User: The target is the ribosomal subunit interface protein from Colwellia, possibly a single domain of it.

Target sequence: MMVTTTFRHKTQDYQLKSYVNKIVENLTFYTDLINCIQVTFETDSCRKGNAKYGCHISIHLLGKKNIDIKVISNYARDAFDLAFNQLSNRLKNSVRHKKIADHS

Starting minibinder: MESPLEKFERFVERLLRTASPRTREELERIYAKFKAKGPSFSEPEMQAVILAMLIVLALLEEEN

The structures, and the verdicts on whether a substitution strengthens, weakens or maintains binding, are all computed rather than measured.

What happens with F11Q and V49M in the binder?

Reply: Predicted affinity stays about level, so the starting design remains the parent sequence. In the binder's first helix, F11 rests against target K92, which the polar glutamine only grazes. In the third helix, methionine at 49 meets target Y30 just as valine does. Binder K33 also loses its hydrogen bond to the backbone of target F29, at no evident net cost.

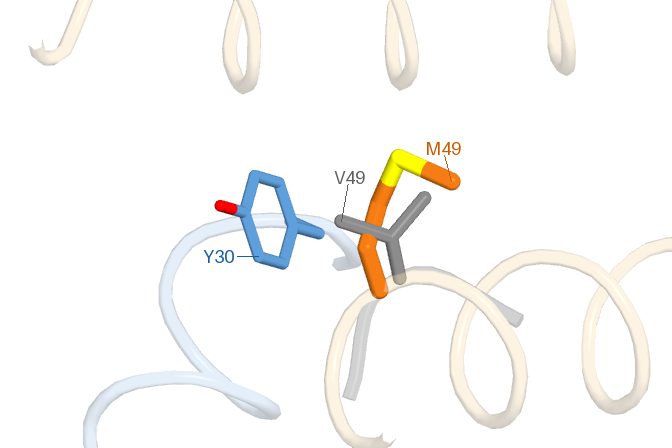
V49M beside target Y30, with the old side chain in gray, the new one in orange and the target in blue. Only one of the repeated predictions is pictured each time, with dashes for its possible hydrogen bonds; the discussion ignores those that don't recur across predictions.

User: What about A58I?

Reply: This variant is about as likely to bind, by the model, and is not kept. Both residues at this third-helix position make a backbone hydrogen bond to target K98. Isoleucine also reaches target K65, L91, S94 and V95, and the contacts do not explain why that brings no gain.

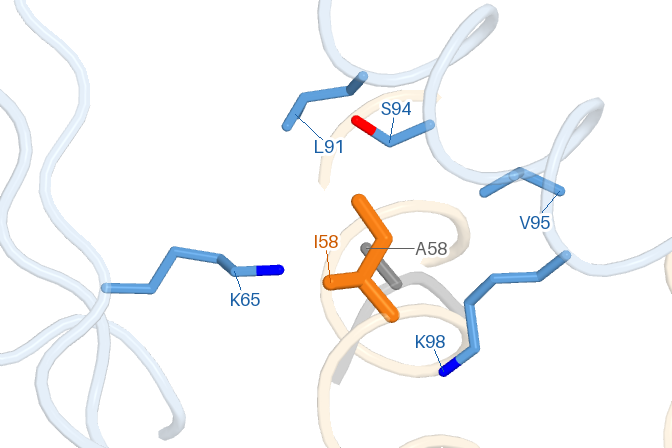
A58I with target K65, L91, S94, V95 and K98.

User: And F34M with K37R, in the second helix?

Reply: The pair is computed to be neutral, and the parent sequence stands. Methionine takes over the phenylalanine's contact with target Y30. Arginine, like lysine, lies against target F29 and hydrogen-bonds to N26, and it adds a bond to Y30. Each replacement seems able to do its predecessor's job.

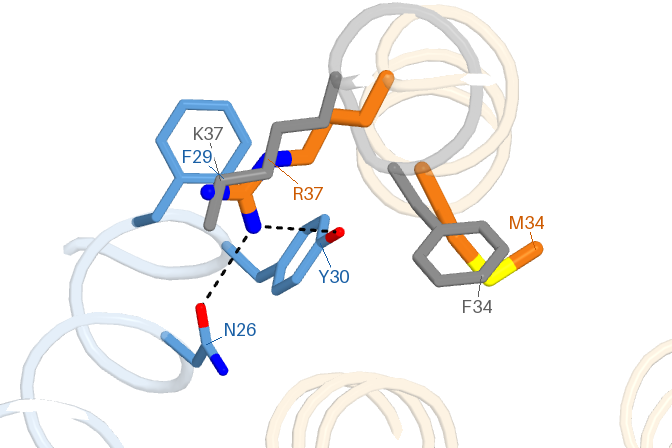
K37R and F34M near target N26, F29 and Y30.

User: How does I55V fare?

Reply: Predicted affinity hardly moves, so I55 stays. From the middle of the third helix, isoleucine touches target L33, I34, L61 and L91. Valine, one carbon smaller, retains I34 and L61, which is apparently enough coverage of this hydrophobic patch.

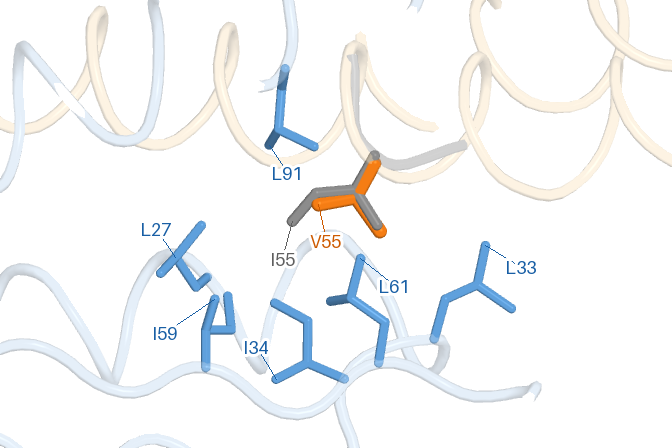
I55V among target L27, L33, I34, I59, L61 and L91.

User: What does E62S do?

Reply: It leaves predicted binding much the same and is not adopted. E62, in the binder's terminal loop, forms salt bridges with target K65 and K98, whereas serine just brushes K98. Such charge pairs may be worth little when water competes for them.

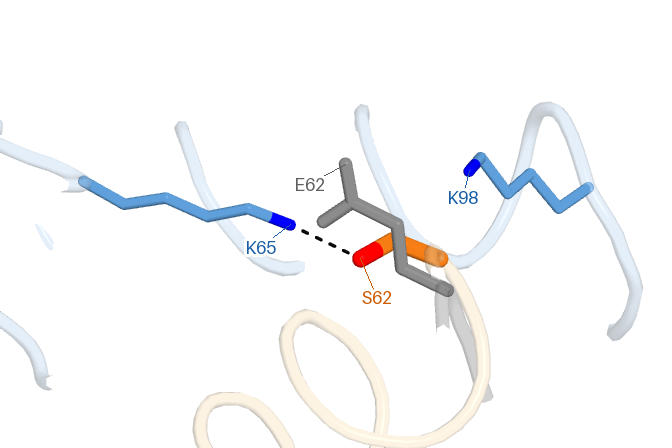
E62S alongside target K65 and K98.

User: What about L59V?

Reply: Predicted affinity rises, and this variant becomes the parent sequence. Near the end of the third helix, leucine contacts target L33, L61 and K65, while valine keeps L33 and L61. Binder A58 gains a backbone hydrogen bond to target K64, binder I55 trades target L33 for L27, and binder L51 loses target L91. The shorter side chain may let the helix settle differently.

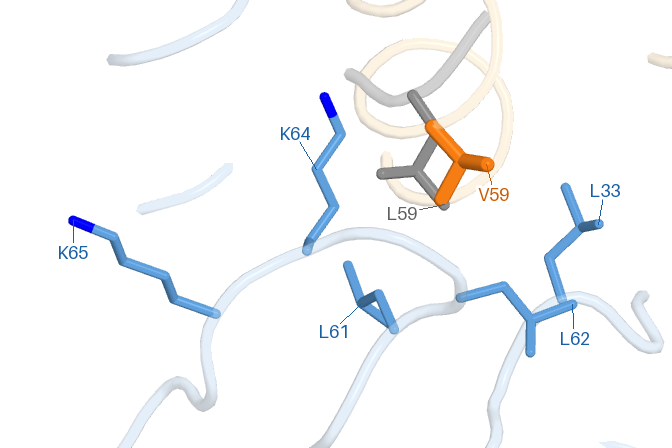
L59V with target L33, L61, L62, K64 and K65.

User: On that background, what do L60F and E61A do?

Reply: Together they are computed to be neutral, so neither is retained. Binder L60 has no consistent partner, and phenylalanine only skims target L33. At binder position 61, a salt bridge to target K99 gives way to a small nonpolar contact with K98. Neither position at this end of the helix looks decisive.

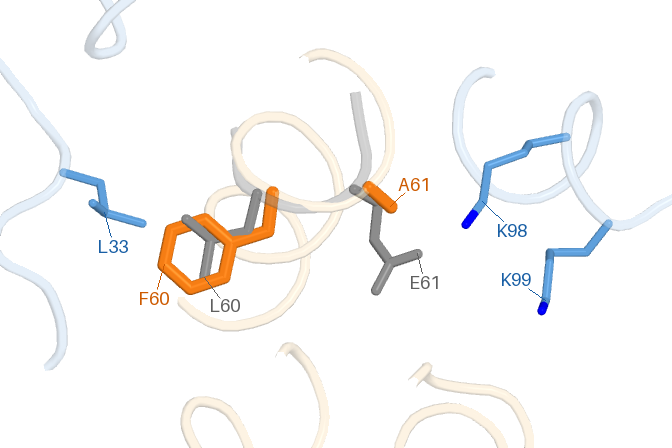
E61A and L60F near target L33, K98 and K99.

User: And E62A with E63F, in the terminal loop?

Reply: The variant is no more or less likely to bind, by the model, and the parent sequence is unchanged. Alanine gives up the salt bridge that binder E62 now makes with target K64. Unlike the largely unengaged E63, phenylalanine lies against target S94, V95 and K98 and adds a backbone hydrogen bond to K64. The changes may cancel, or both may matter little.

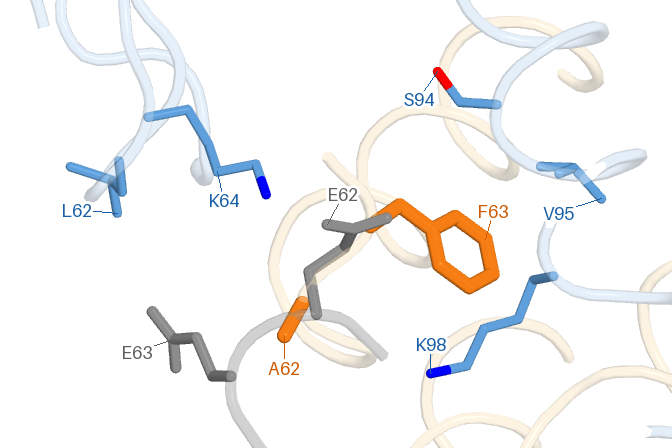
E62A and E63F with target K64, S94, V95 and K98.

User: What happens when L51M is combined with A58I?

Reply: Predicted affinity rises sharply, and both enter the parent sequence. Methionine preserves leucine's contacts with target L27, F84, L87 and S88 and extends to L91. Isoleucine keeps the backbone bond to target K64 while fitting against L61, K64, L91, S94 and V95. Binder I55 also gains target L91, although binder K37 and E45 lose hydrogen bonds to target N26.

Fuller hydrophobic burial around target L91 is a plausible cause. A58I alone is neutral in the starting design, but that design lacks V59 and L51M is never tried alone, so neither substitution can take sole credit.

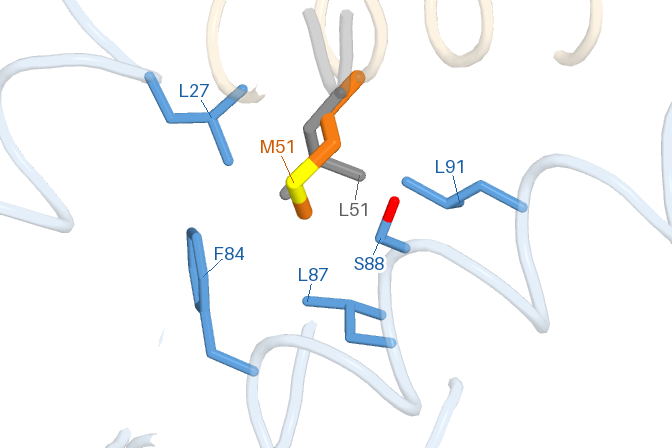
L51M among target L27, F84, L87, S88 and L91.

User: How about Q47H with I58M?

Reply: This pair is computed to be unfavorable and is dropped. Early in the third helix, histidine maintains glutamine's contact with target F84 and adds a hydrogen bond to S88. Methionine at 58 keeps the backbone bond but loses side-chain contact with target K64 and V95. Branched isoleucine may fill that site better, though the histidine could also be responsible.

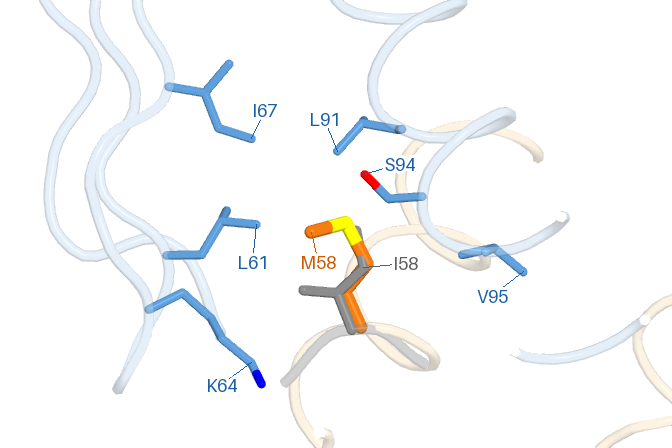
I58M with target L61, K64, L91, S94 and V95.

User: What do T18I and P44R do?

Reply: They make the design more likely to bind, by the model, and both are carried forward. Neither old residue has a lasting target contact in the parent sequence. Now I18, in the first helix, leans on target K99, while R44, at the start of the third, hydrogen-bonds to target Y19 and lies along I23. Binder Q47 gains a hydrogen bond to target N85. The benefit may come from extending the interface at either site or both.

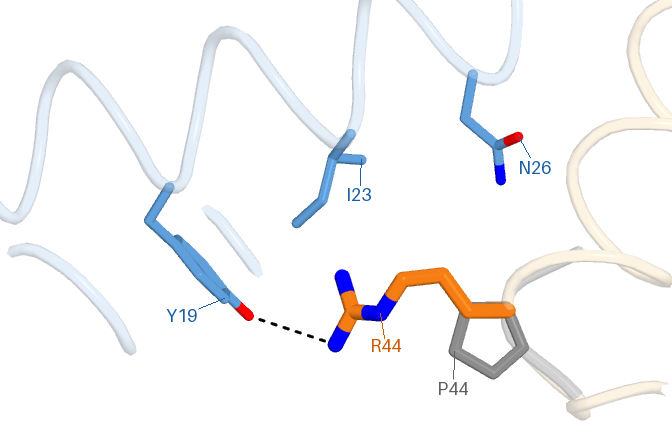
P44R near target Y19, I23 and N26.

User: And V56A with E63N?

Reply: Predicted affinity holds steady, and the parent sequence stays. Alanine loses most of the third-helix valine's contact with target L33, and asparagine loses the loop glutamate's faint contacts with target K64 and K98. Nearby, binder L57 and E61 pick up target K98 as binder E62 releases it, which may compensate.

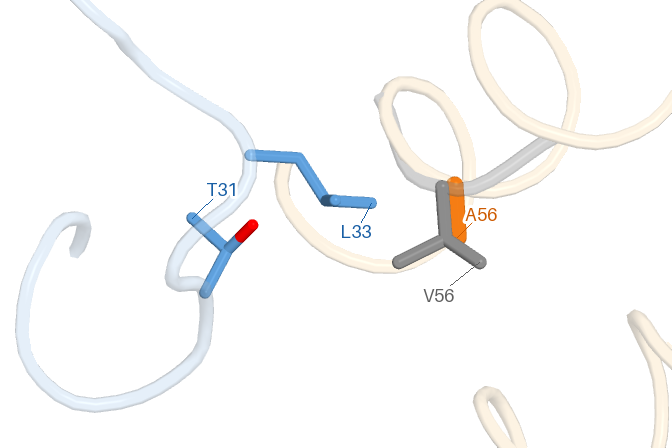
V56A beside target T31 and L33.

User: What about V49A and E61Q?

Reply: The computed effect is neutral, so neither is taken up. Alanine still reaches target Y30, while glutamine forfeits the salt bridge to target K99. As in the variant containing E61A, that bridge appears dispensable.

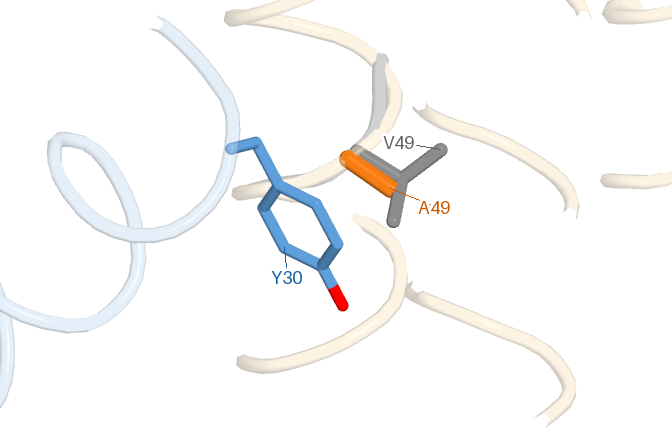
V49A next to target Y30.

User: How do E26V and E45D fare?

Reply: The model finds binding about equally likely, and the parent sequence is retained. Binder position 26, in the second helix, has no regular target partner with either residue. In the third helix, E45 hydrogen-bonds to target N26 and Y30 in this parent. The shorter aspartate keeps only N26, with no apparent penalty.

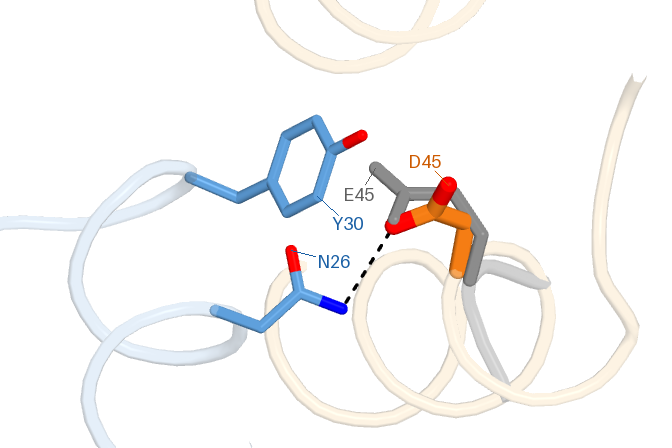
E45D with target N26 and Y30.

User: What is the result of I18A with V49I?

Reply: Predicted affinity falls, and the variant is set aside. Alanine loses the contact with target K99 and scarcely reaches I100. Isoleucine at 49 still meets target Y30, but binder E45 and A48 lose their hold on that ring. Lost reach at 18, crowding at 49 or both could be responsible, although the tolerance of methionine at 49 in an earlier variant argues against size alone.

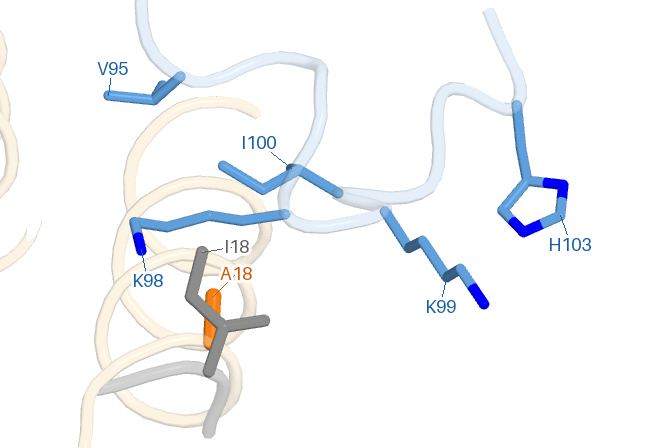
I18A near target V95, K98, K99, I100 and H103.

User: And A52S with L54D, both in the third helix?

Reply: This variant is far less likely to bind, by the model, and is discarded. Binder A52 sits against target Y30 and T31, and serine keeps only T31. Binder L54 covers target L91, K92 and V95, whereas aspartate loses K92 and remains beside the two hydrophobic residues. Shielding a charge from water there is probably costly. Both new residues also favor helices less, and their effects cannot be separated.

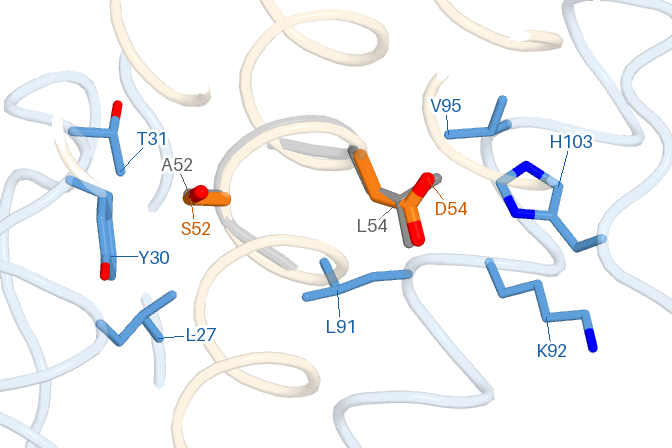
L54D and A52S with target Y30, T31, L91, K92 and V95.

User: What about I18V with L54Q?

Reply: The combination is computed to be unfavorable, leaving the parent sequence in place. Valine no longer reaches target K99. Glutamine retains leucine's neighbors, target L91, K92 and V95, but presents a polar amide to a largely nonpolar surface. Binder E62 also loses its backbone hydrogen bond to target K64. Either substitution could account for the decline.

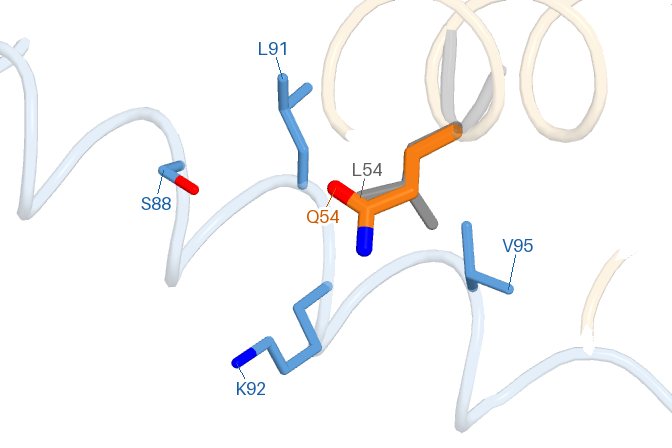
L54Q beside target S88, L91, K92 and V95.

User: Which design is best overall, and what does this target want from a binder?

Reply: The best carries T18I, P44R, L51M, A58I and L59V. Its predicted affinity is far above that of the starting design, and its interface is modelled with confidence.

Final sequence: MESPLEKFERFVERLLRIASPRTREELERIYAKFKAKGPSFSEREMQAVIMAMLIVLIVLEEEN

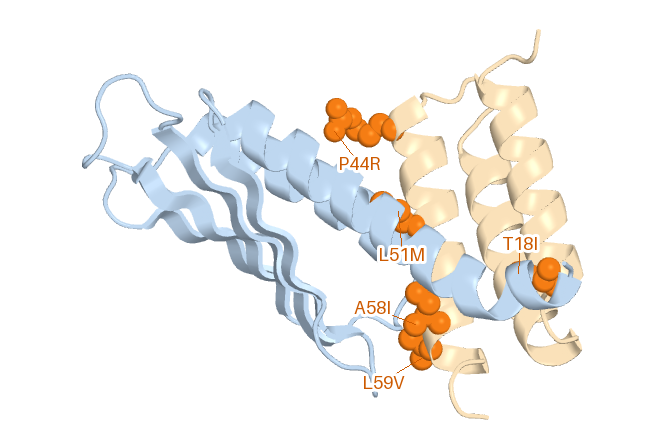
The final complex, with the target in pale blue, the binder in pale orange and the side chains that differ from the start as orange spheres.

The predictions favor a hydrophobic third-helix face laid across target L27, I34, L61, F84, L87, L91 and V95. Binder positions 51, 54, 55 and 58 form its center. The preferred combination has flexible methionine at 51, branched isoleucine at 58 and leucine at 54, flanked by alanine at 52 and compact valine at 59. Position 55 accepts isoleucine or valine in the starting design. Only L59V shows a benefit in isolation.

Around that center, the predictions favor isoleucine at 18, long enough to reach target K99, together with arginine at 44, which bonds to target Y19. Target Y30 is cradled by nonpolar binder residues at 30, 34, 48, 49 and 52, with some latitude at 34 and 49. The salt bridges from binder positions 61 and 62 seem optional.

The changes to avoid, each seen only as part of a pair, are polar or charged residues at 54, above all L54D with A52S, shortening isoleucine at 18, and Q47H with I58M. Extra contacts alone do not reliably raise predicted affinity, and the model appears to reward a close nonpolar fit around target L91 most.